Substitutions in a minibinder against an Actinomycetota redoxin domain-containing protein

A helix-borne tryptophan is the landmark of the site on this target, a redoxin domain-containing protein from Actinomycetota. Nearby loops and strands add aromatic, charged and methionine side chains. The starting design was a helical minibinder of 67 residues. All structures and effects on binding came from computational prediction, and none was measured.

Target sequence: MLQPGDRIPDAQVWTAPREPPVTLVEALVGADLTLLCFYPFDWSRTCTNEVFLLRDRRSDLERVGIRPVAISRDSPWSHEAWAMTLGVDDVPLLSDWSGEATRGFGVARELYGMAGVPDRCAFLIAGDTVRASWYLGSELPDIDAVIAAASSLSP

Starting binder sequence: SLEEIADEIFRGYGPEDRPFAVRHIMHVLKFEGASPAEVRRILEAVAEKNGVSAEELERILKIVAQI

Computed backbone of the complex, before any changes:
Amino acid sequence: MLQPGDRIPDAQVWTAPREPPVTLVEALVGADLTLLCFYPFDWSRTCTNEVFLLRDRRSDLERVGIRPVAISRDSPWSHEAWAMTLGVDDVPLLSDWSGEATRGFGVARELYGMAGVPDRCAFLIAGDTVRASWYLGSELPDIDAVIAAASSLSP
Amino acid sequence: SLEEIADEIFRGYGPEDRPFAVRHIMHVLKFEGASPAEVRRILEAVAEKNGVSAEELERILKIVAQI
């Protein structure tokens, strides 16, 4: 699992169906800080609650310069359908379709005989550098702790 | 078409990650209103097109059913 001070991998991610992939760094452009949340699967209860949490706390995060972004290995087609089903359009879902980011962040685990499943982990990222990281397991991100970590990073 | 979408999803994964692909195809097709029979037909067609045997597809479906 990447640690504070580590660079994020030059991984390709998909943002929409039938669009070419972009690098992860390019996908994160436009925010001072990104809270990148890895999750195992679209269409699960815990992952649904995580996306709702990010939506519900989005304004609090933005107040301190943090953009929440979720990432899984689901395709952009699954992300599109799932986001429409949930009624969520303001939390970006990045597709690590190839598994490059999951492997490069060191968050892959084996589950149900599937290799390369993203474990639930969160990263606070500035540019291409990890500033904080959390292993979450079955828990959701502690948004207050994330905001506190961002505040301690000093301008 | 639904088959084209399913094929794009499937081709986006490597061989070791095919249970991801199959699970996602099943959810996307159901969201689009496909019947269970149509879902199965599409999975079989996409698997065959991509060199996945019927035996391997059945093994993958058993894995997906555990989720």
């Amino acid at each position: 699992m990447l640690q504070p001070g580590d660079r994020i991998p030059d991984a390709q991610v998909w943002t929409a169906p039938r669009e070419p992939p972009v690098t992860l760094v390019e996908a994160l452009v436009g925010a001072d800080l990104t809270l990148l949340c890895f999750y195992p699967f679209d269409w699960s209860r815990t992952c649904t609650n995580e996306v709702f949490l990010l939506r519900d706390r989005r304004s609090d995060l933005e107040r301190v310069g943090i953009r929440p972004v979720a990432i899984s290995r689901d395709s952009p087609w699954s992300h599109e359908a799932w986001a429409m089903t949930l009624g969520v359009d303001d939390v970006p879902l990045l597709s690590d379709w190839s598994g490059e980011a999951t492997r490069g962040f060191g968050v892959a685990r084996e589950l149900y005989g599937m290799a390369g499943v993203p474990d639930r982990c969160a990263f606070l990222i500035a540019g291409d550098t990890v500033r904080a990281s959390w292993y979450l397991g079955s828990e959701l991100p502690d948004i207050d702790a994330v905001i506190a970590a961002a505040s301690s990073l000093s301008p | 078409s639904l088959e084209e979408i399913a094929d794009e999803i499937f081709r986006g994964y490597g061989p070791e990650d095919r249970p991801f692909a199959v699970r996602h195809i099943m959810h996307v097709l159901k969201f689009e209103g496909a019947s269970p029979a149509e879902v199965r037909r599409i999975l079989e067609a996409v698997a065959e097109k991509n060199g996945v045997s019927a035996e391997e597809l059945e093994r993958i479906l058993k894995i997906v059913a555990q989720i």

Substitutions were made in the binder, and each design was compared with its parent sequence, the best obtained up to that point.

1. Here D17E/H24L/F31W lowered predicted binding. In the parent, D17 formed a salt bridge with target R73, H24 hydrogen-bonded to target D74, and F31 rested on target A81 and M84. The variant could not be placed reliably on the target, so the responsible substitution was unclear. The starting sequence was kept.

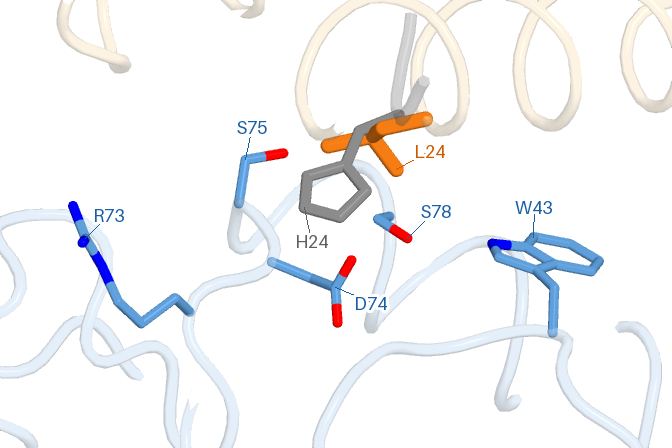
H24L is shown near target R73, D74, S75 and S78, with the old side chain in gray, the new one in orange and target residues in blue. In every panel, a dashed line is a polar contact in that particular model; the description keeps to bonds found in a majority of the models.

2. Grafting F20L/H27K/A37E onto the parent improved its predicted grip on the target. At position 20, in helix 2, leucine kept the phenylalanine's contacts with target F41 and R73 and exchanged V117 for M114, suggesting that an aliphatic group could serve this largely nonpolar patch. K27 lay against target W43, as H27 had, and position 37 stayed clear of the target. No substitution could be credited alone, and all three were carried forward.

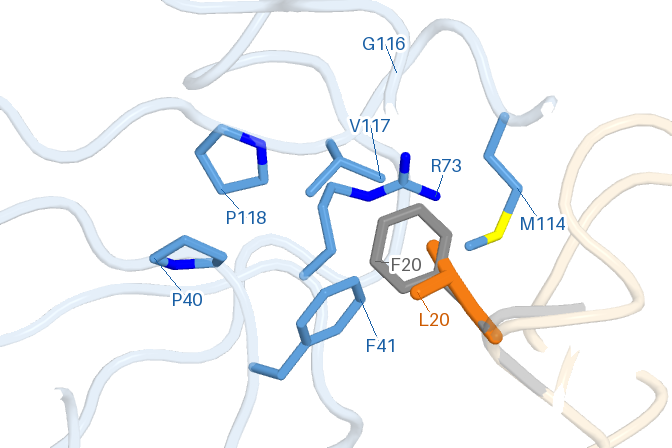
F20L is shown with target F41, R73, M114 and V117.

3. D17E/V28F/F31I was flagged for a predicted loss of affinity. In helix 2, V28 had touched target W77 and S78, and F31 had covered target A81 and M84. No dependable binding mode emerged. Phenylalanine may have crowded the target helix, although the reshaping of position 31 and the lengthening of the acid that paired with target R73 could also have contributed.

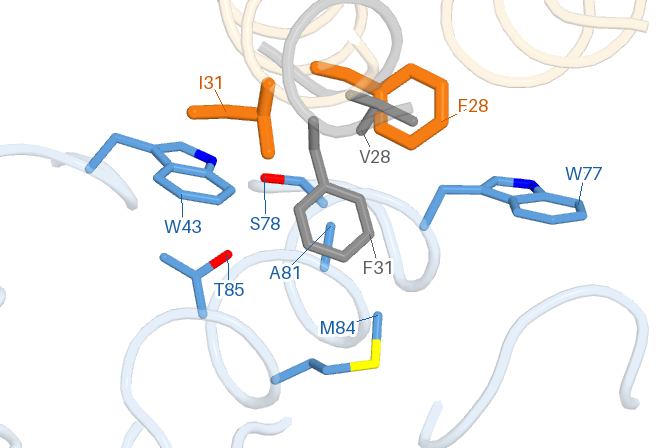
V28F and F31I are shown with target W43, W77, S78, A81 and M84.

4. For K27R/I63A/Q66G, the computed effect on binding was strongly unfavorable. K27 had met target W43, while I63 in helix 4 and Q66 in the tail had both leaned on target Y112. The variant's position was uncertain. Trimming both C-terminal side chains might have removed support from that tyrosine, but neither change was tested alone.

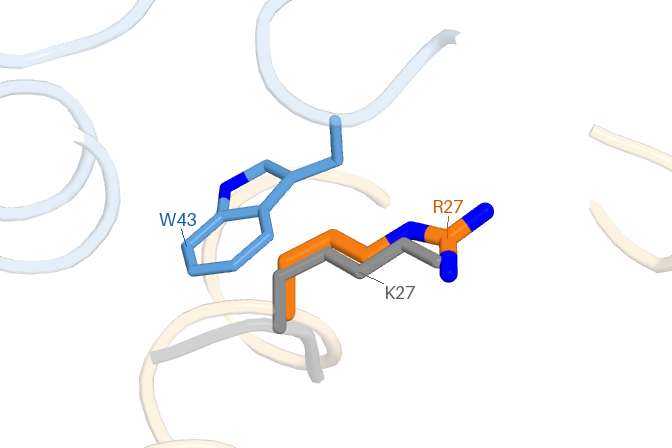
K27R is shown beside target W43.

5. R23P/K27R/F31Y, as modeled, appeared to impair binding. R23 had lain against target F41 and hydrogen-bonded to the backbone of target D42. Proline cannot supply that bond and tends to disrupt helices, making it a plausible cause. The complex was too poorly defined to show whether R27 and Y31 kept their predecessors' contacts with target W43, A81 and M84.

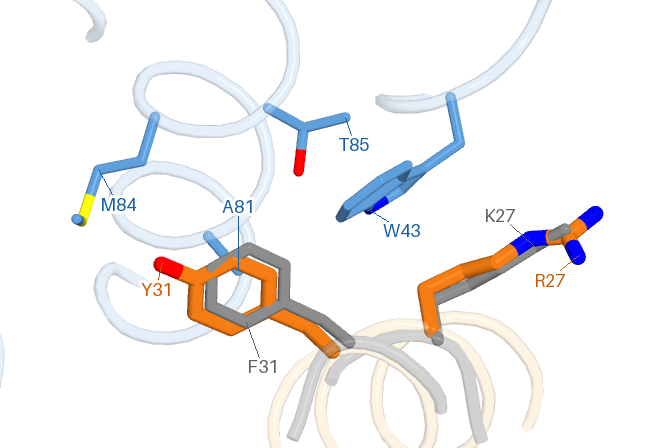
F31Y and K27R are shown with target W43, A81, M84 and T85.

6. Here I5A/I9E/R23E sharply lowered predicted binding. Both isoleucines, in helix 1, had pressed against target W77, and the substitutions offered that indole a methyl group and a carboxylate instead. R23E also reversed a charge beside target D42. Any of these could have been costly, and no credible docked arrangement remained to distinguish them.

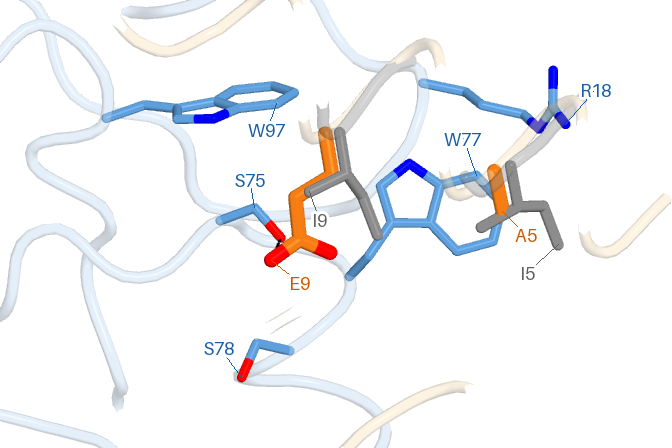
I9E and I5A are shown with target R18, S75, W77, S78 and W97.

7. Introducing R23N/H24R/F31W greatly loosened the predicted grip, and the binder found no well-defined position. Asparagine may have been too short to reach target F41 and the D42 backbone as R23 did. Arginine and tryptophan added bulk where H24 had met target D74 and S78 and where F31 had met target A81 and M84.

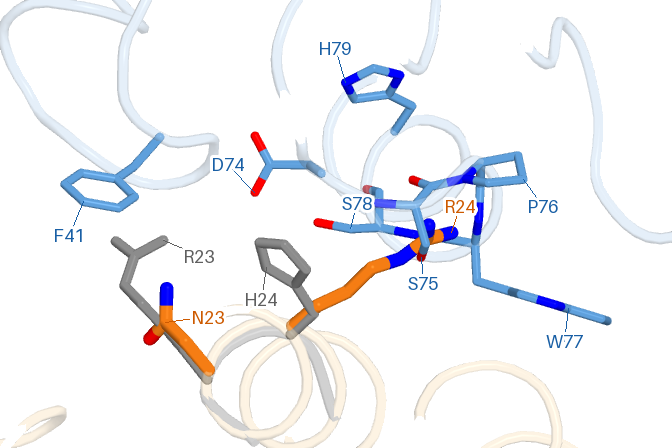
H24R and R23N, laid onto the earlier design's pose, are shown with target F41, D74, S75 and S78.

8. Y13K/I63L/I67F was flagged for a large predicted loss of affinity. Y13, in the loop after helix 1, had hydrogen-bonded to the backbone of target R73 and S75 while touching W97. Lysine offered neither its ring nor its hydroxyl. I63 had contacted target Y112, and I67 both F41 and Y112. Without a trustworthy model of the complex, the loss could not be apportioned.

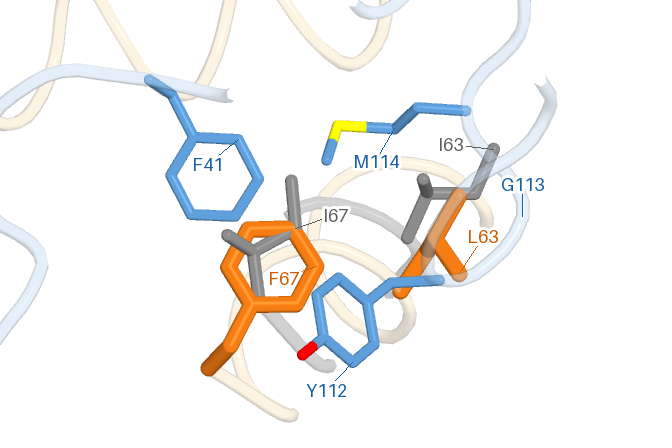
I67F and I63L are shown with target F41, Y112, G113 and M114.

9. For L20E alone, the computed effect was strongly unfavorable, and the binding mode became indeterminate. L20 had nestled among target F41, R73 and M114. Although the arginine might seem to invite an acid, the result suggested that burying a carboxylate among these side chains cost more than any ion pair could return.

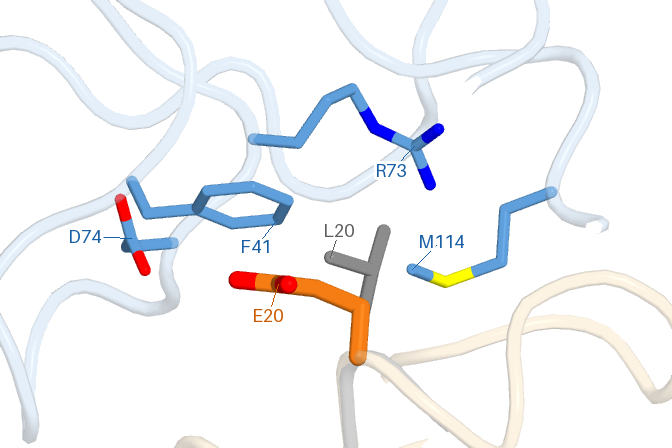
L20E, laid onto the earlier design's pose, is shown with target F41, R73, D74 and M114.

10. I5V/D17S/L20T, as modeled, appeared to impair binding severely. The substitutions shortened a side chain facing target W77, removed the charge paired with target R73, and put a small polar residue where leucine had met target F41 and M114. No reliable placement was obtained. The loss was consistent with a need for nonpolar bulk at position 20, without isolating it.

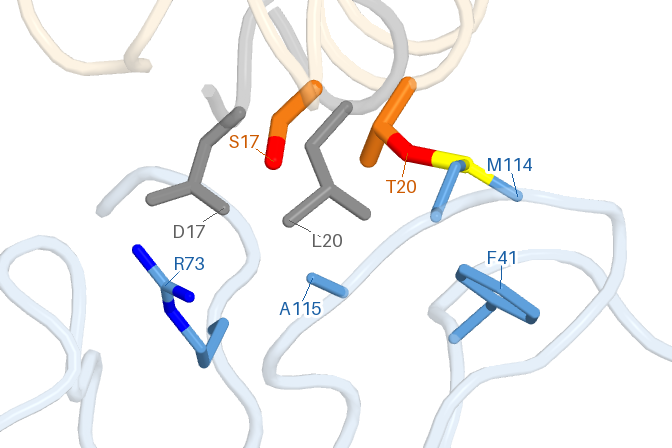
L20T and D17S are shown with target F41, R73, M114 and A115.

11. Here H24T raised predicted binding substantially. Histidine had hydrogen-bonded to target D74 and touched S78, whereas threonine only grazed D74, S75 and S78. Elsewhere, R23 gained a salt bridge with target D74, L20 reached target V117 and F31 reached target W43, while Q66 left target Y112. The smaller side chain probably let helix 2 settle more favorably and freed D74 for the arginine. H24T was carried forward.

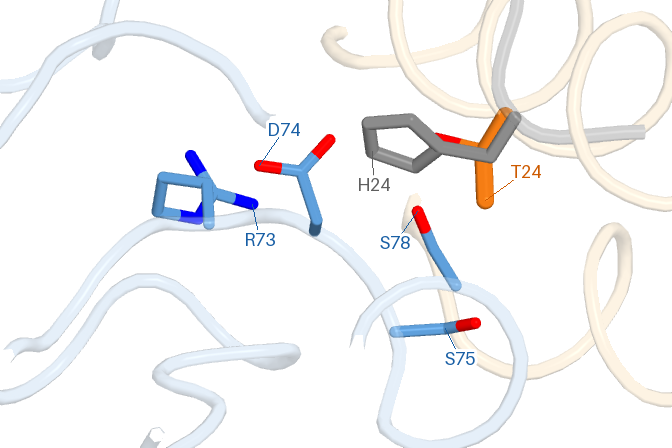
H24T is shown with target R73, D74, S75 and S78.

12. Adding Y13L/K27Q/E58I to the parent markedly loosened its predicted grip. L13 still touched target W97 but lacked the tyrosine's hydrogen bonds to the backbone of target R73 and S75, the likeliest source of the loss. Q27 stayed against target W43, and position 58 remained off the interface. L20 lost target V117, and new contacts of E8 with target W77 and Q66 with target Y112 evidently did not compensate.

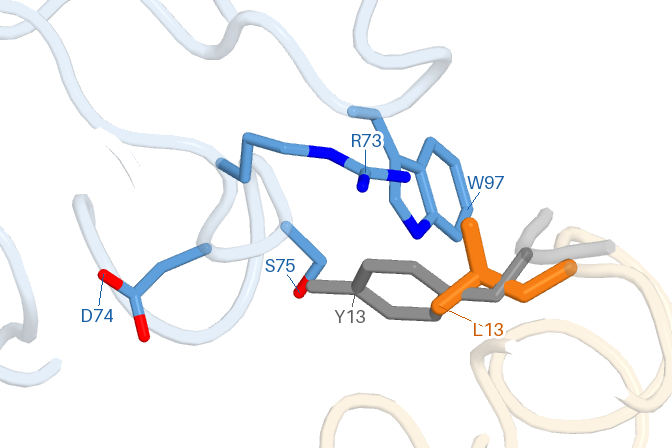
Y13L is shown with target R73, D74, S75 and W97.

13. Y13L alone was flagged for a large predicted loss of affinity, so it sufficed to account for the preceding result. Leucine again kept the contact with target W97 and gave up the backbone hydrogen bonds. L20 also parted from target M114 and V117, and R23 lost its salt bridge with target D74. The tyrosine hydroxyl thus seemed to help position neighboring parts of the binder.

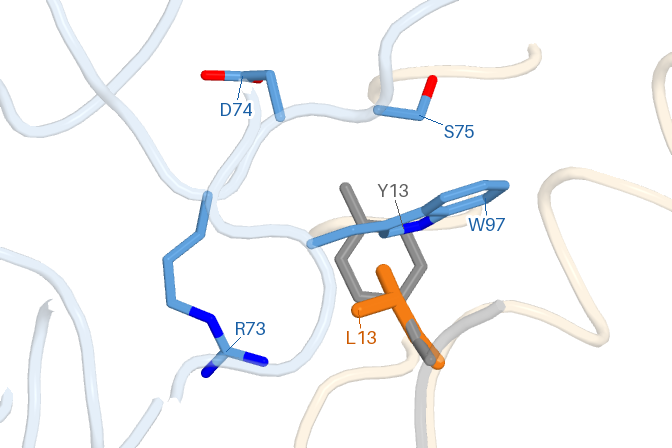
The single substitution Y13L is shown with target R73, D74, S75 and W97.

14. For E58I/L61Y/I63S, the computed effect on binding was favorable. Positions 58 and 61, in helix 4, made no lasting contact with the target before or after, and S63 gave up the isoleucine's contact with target M114. In helix 1, E8 gained a hydrogen bond to target W77 and I9 reached target S75, while L20 lost target F41 and I67 lost target M114. The substituted residues' own contacts did not explain the gain, which may have been indirect. All three were carried forward.

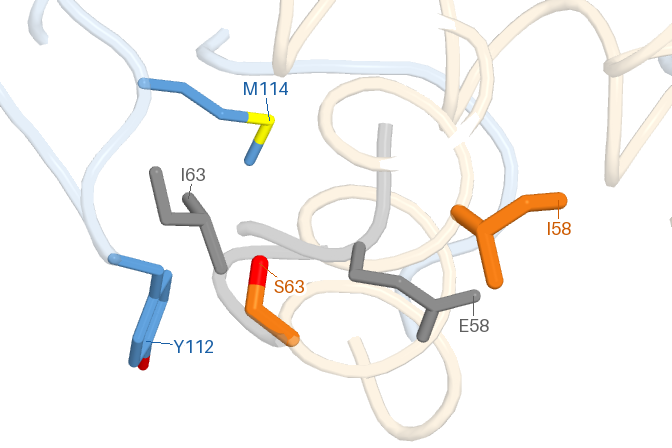
I63S and E58I are shown with target Y112 and M114.

15. K27R, as modeled, appeared to leave binding essentially unaffected. Arginine lay against target W43 as lysine had, although E8 lost its hydrogen bond to target W77. Both long cationic side chains presumably suited the indole, which suggested that the losses in designs 4 and 5 arose from the accompanying substitutions. The parent, with K27, was kept.

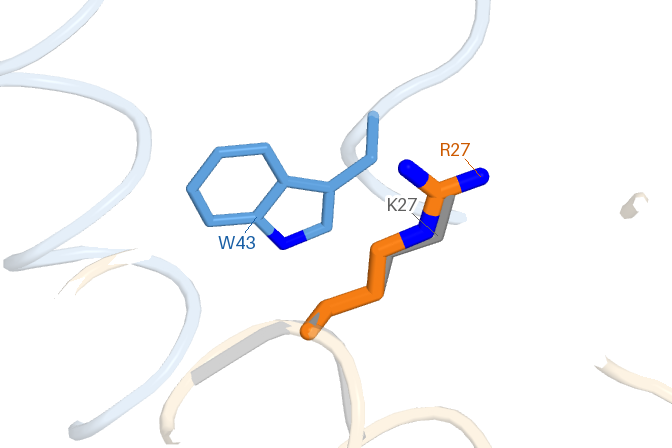
The single substitution K27R is shown beside target W43.

16. Here I5V/D17L/L20Q lowered predicted binding considerably. V5 still touched target W77, but L17 traded the salt bridge with target R73 for contact with A115. Q20 left target R73 and V117 for M114 and a hydrogen bond to the A115 backbone. Y13 also lost its bond to the target R73 backbone, and E8 its bond to target W77. The new interactions apparently could not replace those around R73, and the parent was kept.

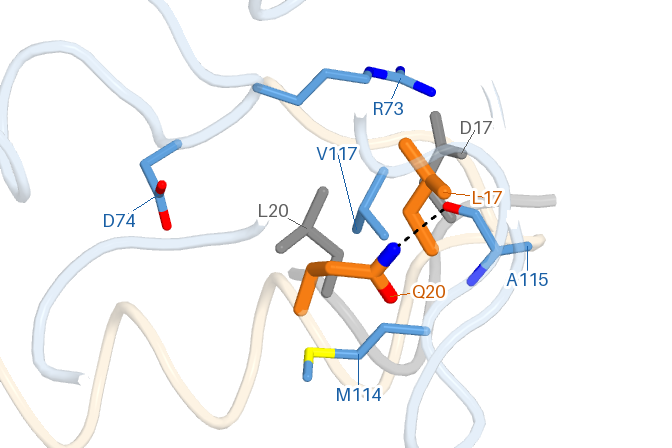
L20Q and D17L are shown with target R73, M114, A115 and V117.

The best sequence overall was design 14, which carried F20L/H24T/H27K/A37E/E58I/L61Y/I63S. It was predicted to bind far better than the starting design, and its interface was modeled with confidence.

Final binder sequence: SLEEIADEIFRGYGPEDRPLAVRTIMKVLKFEGASPEEVRRILEAVAEKNGVSAEELIRIYKSVAQI

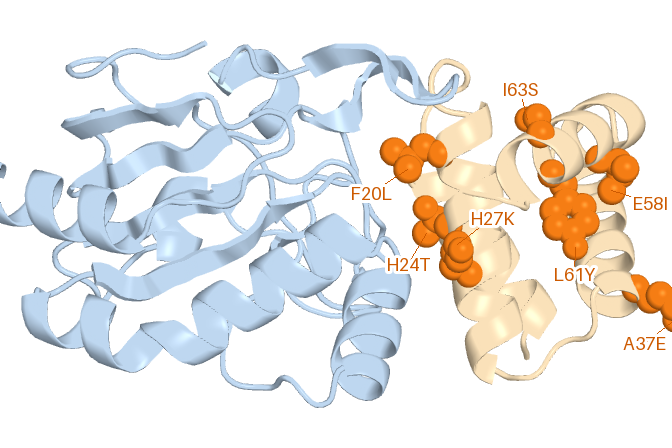
The final complex is shown with the target in pale blue, the binder in pale orange and side chains that differ from the start as orange spheres.

The predictions favored three features most clearly, each supported by a single substitution. Tyrosine at binder position 13 bonded to the backbone of target R73 and S75 beside W97. A nonpolar residue at 20, leucine in the final design, lay against target R73 and V117. A small threonine at 24 outperformed histidine near target D74. Lysine and arginine at 27 served about equally against target W43.

Other contacts were retained but never tested singly. Binder I5, I9 and V28 surrounded target W77, and E8 engaged both W77 and target R18. D17 paired with target R73, P19 met target M114, and R23 spanned target F41, M114 and the D42 backbone. F31 covered target W43, A81 and M84, and I67 touched target F41 and Y112.

The predictions disfavored losing the tyrosine at 13 or placing an acid at 20. Less conclusively, they also argued against neutral polar residues at 20, larger side chains at 24, and replacing I9, D17, R23 or F31.